# Recognition of a Thermocladium MJ1316 domain protein by an antibody Fv

The surface this antibody covers combines strands bearing hydrophobic and charged side chains with neighbouring loops and helices. It belongs to the MJ1316 RNA cyclic group end recognition domain-containing protein of Thermocladium.

Target sequence: MVTIREVLNKLKWTGAAGDFEVTYVSRGAPNDEVTIQASSILELLHDGFVVEMEGSRTYIPYHRVVLIRSKSGEVLLDRRRR

Starting Fv: VH: QVQLQESGPGLVKPSQTLSLTCTVSAYSITSINEWNWIRQHPGKGLEWIGYIRSSGSTNYNPSLKSRVTISRDTSKNQFSLKLSSVTAADTAVYYCARLRFLGTEGSWGQGTTLTVSS VL: DIQMTQSPSSLSASVGDRVTITCRASQNIGDFLAWYQQKPGKVPKPLIYSASNLQSGVPSRFSGSGSGTDFTLTISSLQPEDVATYFCHQARRLPLTFGAGTKLELK

Predicted starting complex, target first:
């Protein structure tokens, strides 16, 4: 079983973050989800990550992540399918 | 054990462009991170100049934005600062840094002193 | 811009004293607050991250507290090697900003 942290760390170490998007649950956003480029992540922590959007930094727990996919369509993680 | 080291001139004349380079070891500058330039004026506090991200995107302090360019050379694992039209007010110690705010590990270079003098 | 107001600007204390330094943010920064120690001629050294967590290798006499806008760095029993300038730093919003520093001296 591959964790969200493990997937994101692999993108970090392989330099592939620019090719992938991360979708997480966010109350109040359109469809209660936000999609970011993985390259917008500033820090990977034990239980979550820090993302910057429009000059503001927000901590996102890993358990909010529902989808990690490439811009070409390759899916690395999809928790919406269960 | 990320290590950062600044290099550049110690003395620059007014109106010239300052050019500094930070060499990063033991971590790829294309990995998830932000790479910062920070300066400290004599006897004063710290001022954030700007950063370049692993993606190549930059953000600059609005107070300096018109004079600042931060760039990188991924083949040399380096990022650089250019500050144009310098004056005596730009005299400071310049640091490159990987800052941390929620994580445990940040890294600063040793700093390089720039004096702007005619 | 988020202003970081640090107080006092300087203080003198004796070995063994409890020292408290405060930092106030002009806007809510959550826990995006760090404390740095800087000795003369040296680079800033991280002490506290995420408002309250000790950096590795930092003596346990240092502690941080607060969240939102009001933050405190405490040295429970001052030692001679703690003579330094202390800065707070916010990372909640760009531009990143620092407190003006507190110069701590021995009596």

Binder residues are marked HC (heavy chain) or LC (light chain), and unmarked residues are the target's. Numbering is sequential along each chain. All structures and binding changes here come from a model's assessment of each predicted interface, not from measurement.

At the start, CDR-H3 lies against L42, E43, L45, V50 and Y59. CDR-H1 reaches the helical K12, CDR-H2 meets E52, and the light chain covers G55 through T58.

## HC N33F and HC L102N

This pair is expected to reduce affinity and is dropped. In CDR-H3, HC L102 rests against L45, V50 and Y59 and forms a backbone hydrogen bond with E43. Asparagine keeps only the L45 contact, probably being too polar for this patch. In CDR-H1, HC F33 gains K12, S39, I41 and L42, but largely takes over contacts from HC I32.

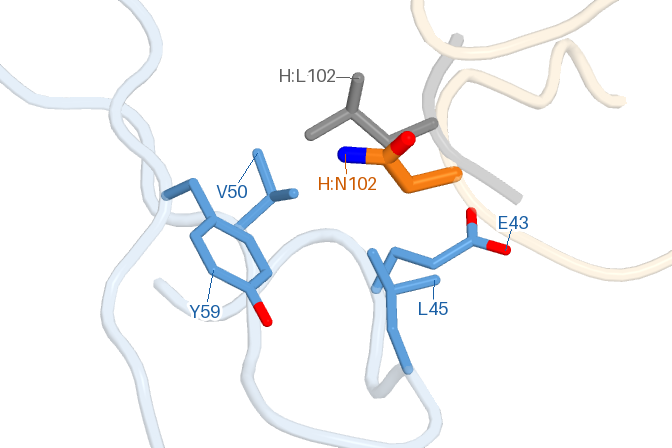
HC L102N beside E43, L45, V50 and Y59, with the old side chain gray, the new one orange and target residues blue. Dashes in these pictures mark polar contacts in a single prediction; the text follows the consensus of the predictions, so the two can differ.

## HC N33S and HC G106N

Reduced affinity is expected, so the starting design stands. Serine at HC 33 only grazes L42, as asparagine does, and HC 106 makes no lasting contact in either form. HC E34 and HC F101 actually gain interactions, so the contacts do not explain the decline.

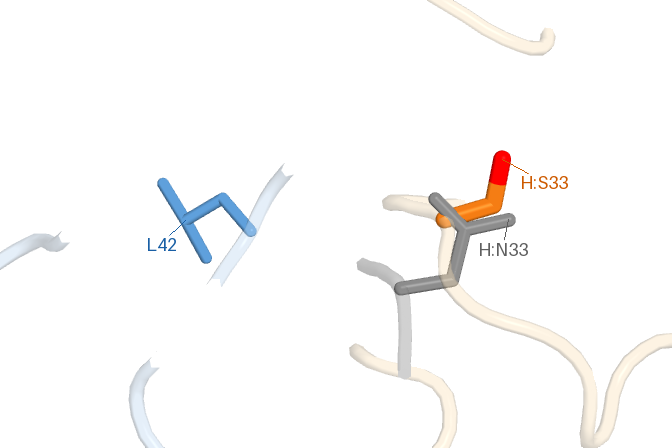
HC N33S beside L42.

## HC R100D and LC A91W

Together these edits are expected to reduce affinity, and neither is kept. Aspartate removes CDR-H3's salt bridge to E43 and may repel that glutamate. The CDR-L3 tryptophan reaches L42 and V50 and forms a backbone hydrogen bond with R57, but HC G103 loses its bond to E43.

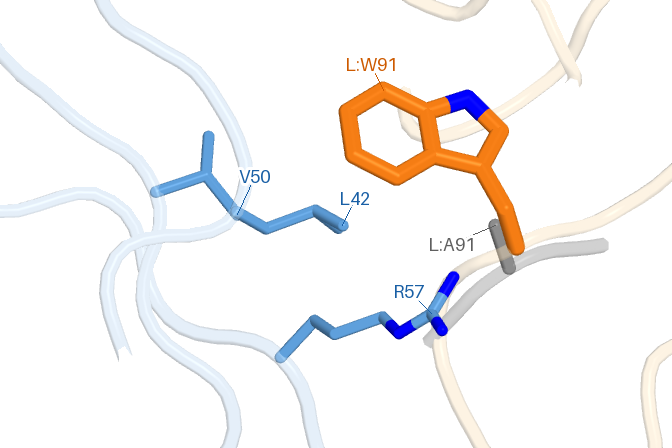
LC A91W with L42, V50 and R57.

## HC E34F and HC R53Y

The variant is expected to reduce affinity sharply and is set aside. HC E34 in CDR-H1 pairs with R57, and HC R53 in CDR-H2 with E52. Neutral aromatic rings cannot replace these salt bridges, a plausible cause, although the model cannot place the variant reliably.

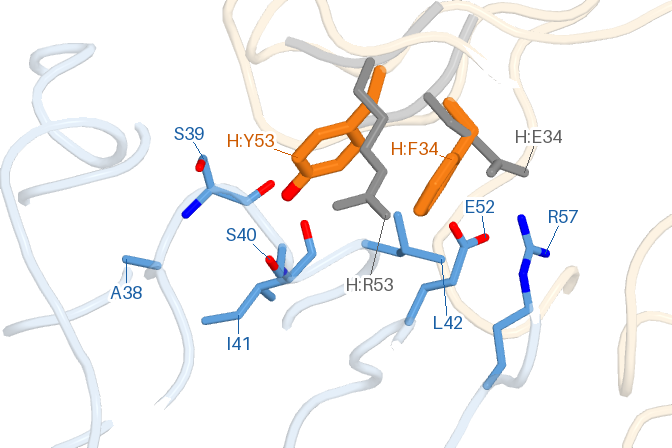
HC R53Y and HC E34F overlaid on the earlier pose, near L42, E52 and R57.

## HC Y27D and LC F32Y

A large reduction in affinity is expected, leaving the start as the best design so far. HC Y27 hydrogen-bonds to K12, while LC F32 in CDR-L1 lies against V50, R57 and T58. Aspartate may be too short, or the added hydroxyl poorly accommodated, but no dependable binding geometry emerges to tell.

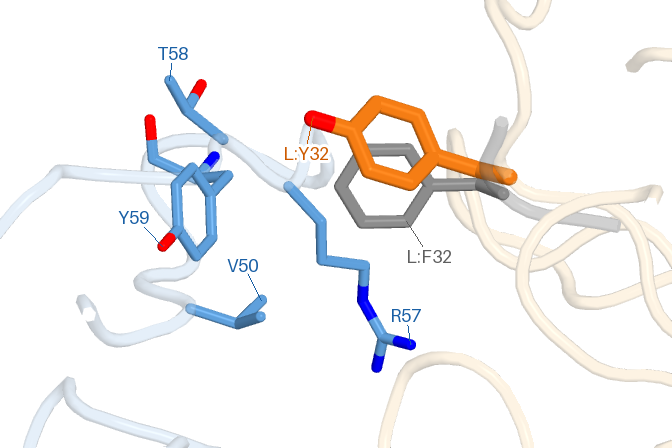
LC F32Y overlaid on the earlier pose, with V50, R57, T58 and Y59.

## HC I32M and LC L33F

This pair is expected to enhance affinity, and both edits carry forward. In CDR-H1, methionine retains isoleucine's contacts with K12 and I41 and exchanges A17 and L42 for L44. Its longer, flexible chain may fit better between helix and strand. LC 33 stays off the target, though an indirect contribution is possible.

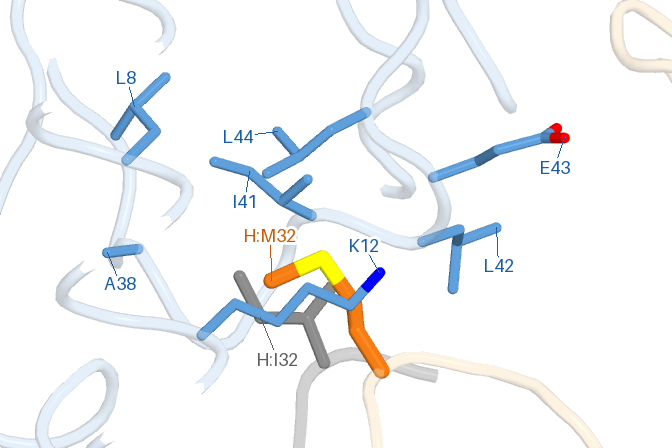
HC I32M among K12, I41, L42 and L44.

## HC S31L and LC Q55E

Enhanced affinity is expected, making this the best design so far. Where serine has no stable partner, the CDR-H1 leucine meets W13, plausibly burying more hydrophobic surface. LC 55 in CDR-L2 engages nothing steadily before or after. The gain comes despite loss of the salt bridge between HC R100 and E43.

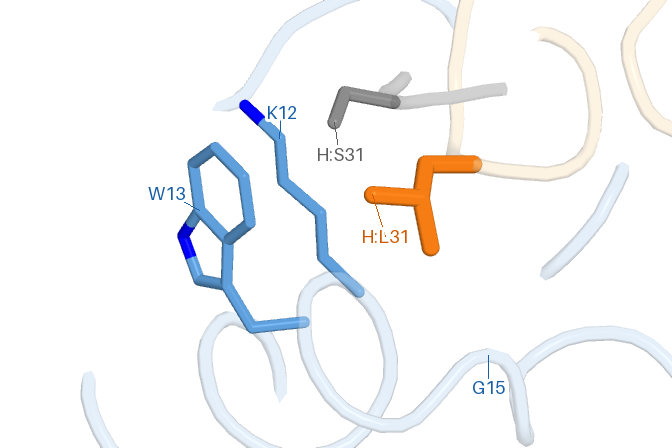
HC S31L with K12, W13 and G15.

## HC L99F and HC F101Y

These CDR-H3 edits are expected to leave affinity about the same and are not adopted. HC 99 remains out of steady contact. Tyrosine at HC 101 keeps L42 and trades R57 for E43, to which HC T104 also gains hydrogen bonds. The extra polar contacts bring no evident net benefit.

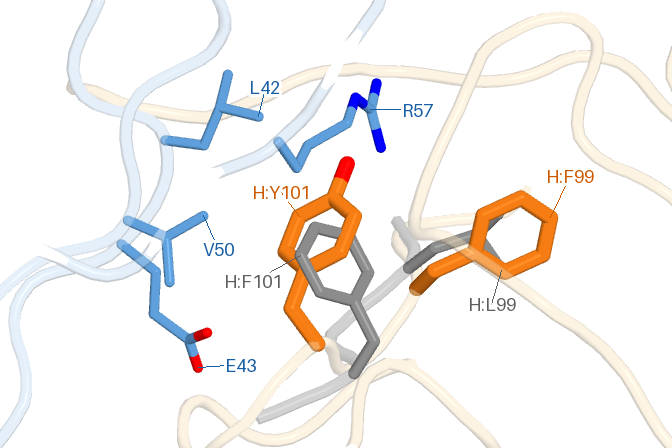
HC F101Y and HC L99F with L42, E43, V50 and R57.

## HC N33G, LC A91T and LC R93K

The three edits are expected to enhance affinity, and all are retained. HC 33 still only brushes L42, and LC 91 keeps its backbone hydrogen bond to R57. Lysine at LC 93 gives up arginine's hydrogen bond to S56.

Elsewhere, HC Y27 settles against K12 and HC E34 against L42, while HC Y51 loses its packing with E52 and HC R98 approaches the like-charged K12. Glycine may let CDR-H1 adjust, but no edit can be credited alone.

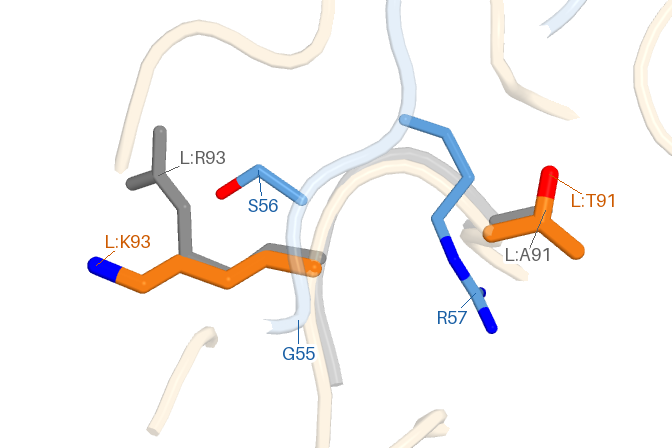
LC R93K and LC A91T beside G55, S56 and R57.

## HC L102G and LC F32S

This combination is expected to reduce affinity greatly and is discarded. HC L102 covers L45, V50 and Y59, and LC F32 covers V50, R57 and T58. Shrinking both probably strips the hydrophobic cover from these strands, and the model finds no convincing way to seat the variant.

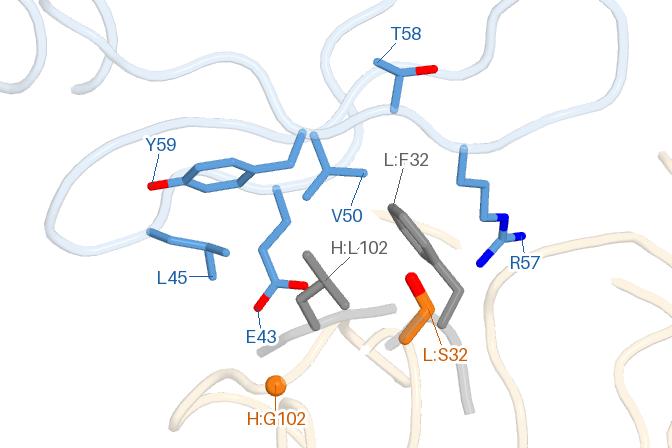
HC L102G and LC F32S with L45, V50, R57, T58 and Y59.

## HC R100Q and HC T104S

Essentially unchanged affinity is expected, so the best design so far stands. By now both CDR-H3 residues only skim E43. Glutamine does likewise, and serine makes no persistent contact. A positive charge at HC 100 therefore appears dispensable here.

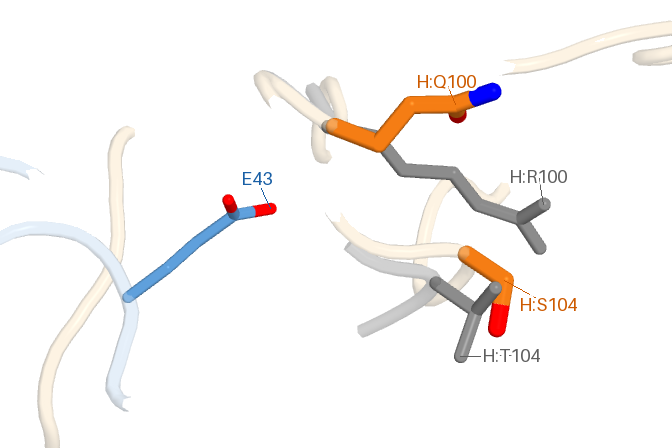
HC R100Q and HC T104S near E43.

## HC M32V, LC F32W and LC K93S

These edits are expected to reduce affinity steeply, and none is kept. The shorter valine holds K12 but exchanges I41 and L44 for L42. Tryptophan adds Y59, and serine hydrogen-bonds to S56. However, the salt bridges from HC R53 to E52 and HC E105 to K12 disappear, and HC F101 leaves V50. Those losses may outweigh the local gains.

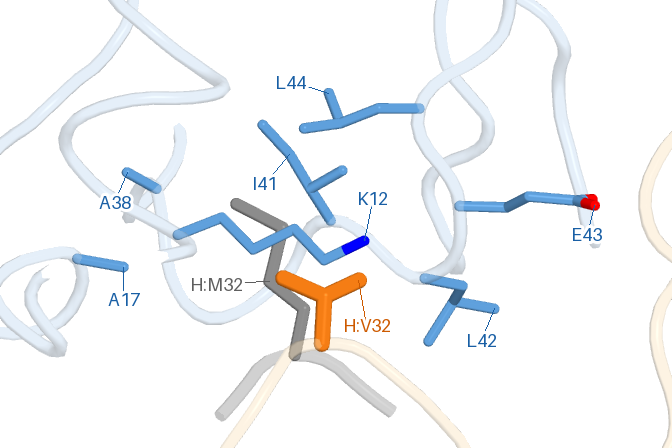
HC M32V among K12, I41, L42 and L44.

## HC L102F and HC G103Y

Enlarging these CDR-H3 residues is expected to reduce affinity, and the variant is dropped. Phenylalanine preserves leucine's packing and tyrosine adds a contact with L45, but both positions lose their backbone hydrogen bonds to E43. HC E105 also loses its salt bridge to K12. The rings may push the loop out of register.

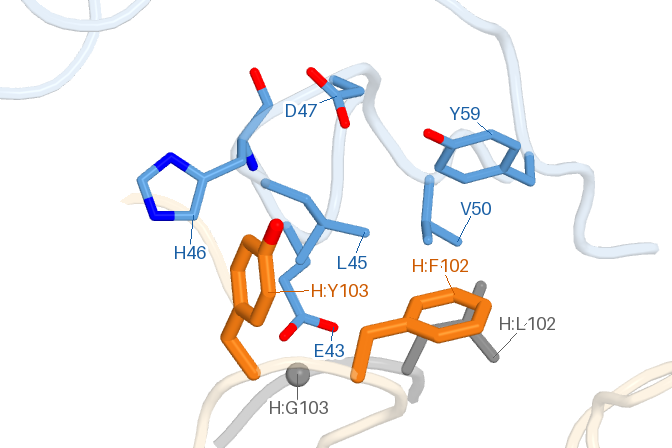
HC L102F and HC G103Y with E43, L45, V50 and Y59.

## HC L31D and HC R98N

Much lower affinity is expected from this pair, which is not retained. Aspartate abandons W13 for G15, and LC T91 loses its backbone bond to R57. Asparagine removes a CDR-H3 positive charge near K12, but any relief seems too small to offset the lost contacts.

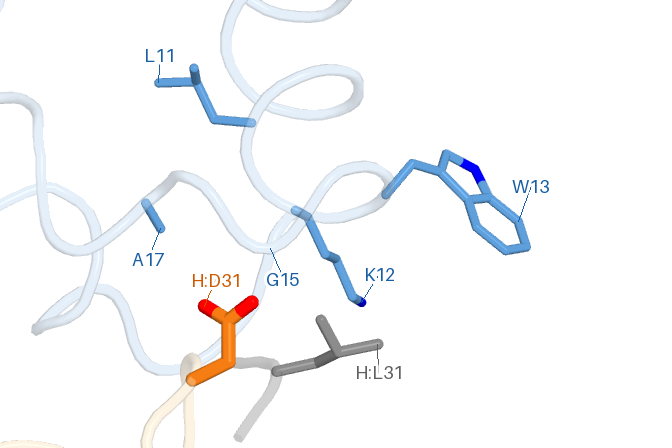
HC L31D with K12, W13, G15 and A17.

## LC K93F and LC L94Y

These CDR-L3 edits are expected to reduce affinity strongly and are left out. Phenylalanine lies against S56, which lysine only grazes. Tyrosine preserves leucine's contacts with G55 and R57, adding packing with E52 and a hydrogen bond to R57. These richer contacts do not account for the result.

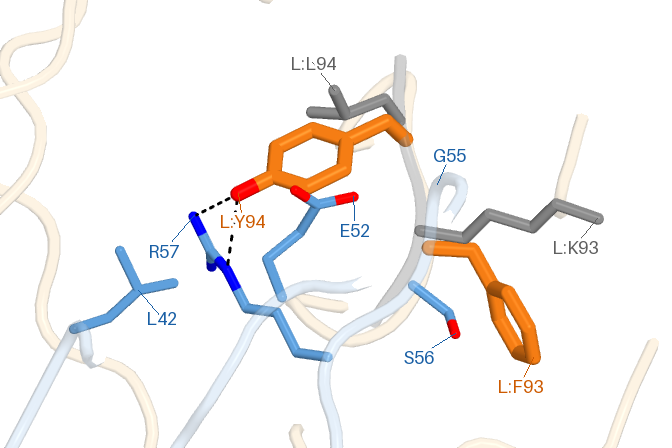
LC L94Y and LC K93F with E52, G55, S56 and R57.

## The resulting design

The best design overall combines HC S31L, HC I32M and HC N33G with LC L33F, LC Q55E, LC A91T and LC R93K. Together they are expected to enhance affinity greatly over the start.

Final Fv: VH: QVQLQESGPGLVKPSQTLSLTCTVSAYSITLMGEWNWIRQHPGKGLEWIGYIRSSGSTNYNPSLKSRVTISRDTSKNQFSLKLSSVTAADTAVYYCARLRFLGTEGSWGQGTTLTVSS VL: DIQMTQSPSSLSASVGDRVTITCRASQNIGDFFAWYQQKPGKVPKPLIYSASNLESGVPSRFSGSGSGTDFTLTISSLQPEDVATYFCHQTRKLPLTFGAGTKLELK

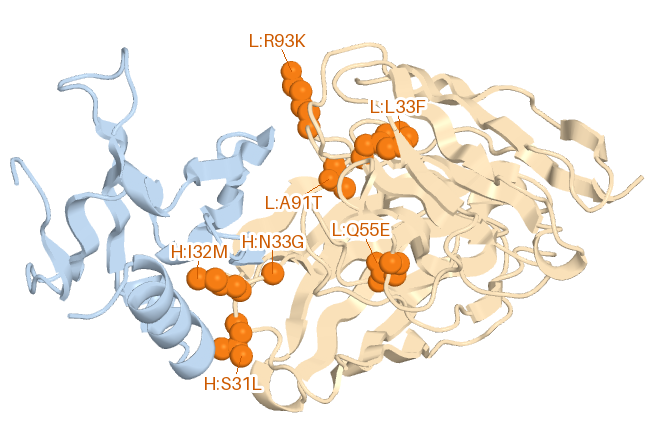
The whole final complex, with the target pale blue, the binder pale orange and side chains that differ from the start as orange spheres.

## What this target wants

Because the edits come in groups, preferences at single positions are inferences. The predictions favor hydrophobic side chains of suitable size: leucine at HC 31 against W13, methionine at HC 32 reaching L44, and HC L102 and LC F32 around V50. An aromatic ring at HC 101 covers L42.

Around that core, they favor complementary charges, with HC E34 facing R57, HC R53 facing E52 and HC E105 facing K12. They also favor keeping the backbone hydrogen bonds from HC 101–103 to E43 and from CDR-L3 to G55 and R57.

They disfavor small or polar replacements at the hydrophobic anchors, aromatics in place of HC E34 and HC R53, and extra bulk at LC 32, HC 102–103 or LC 93–94, even where it adds contacts.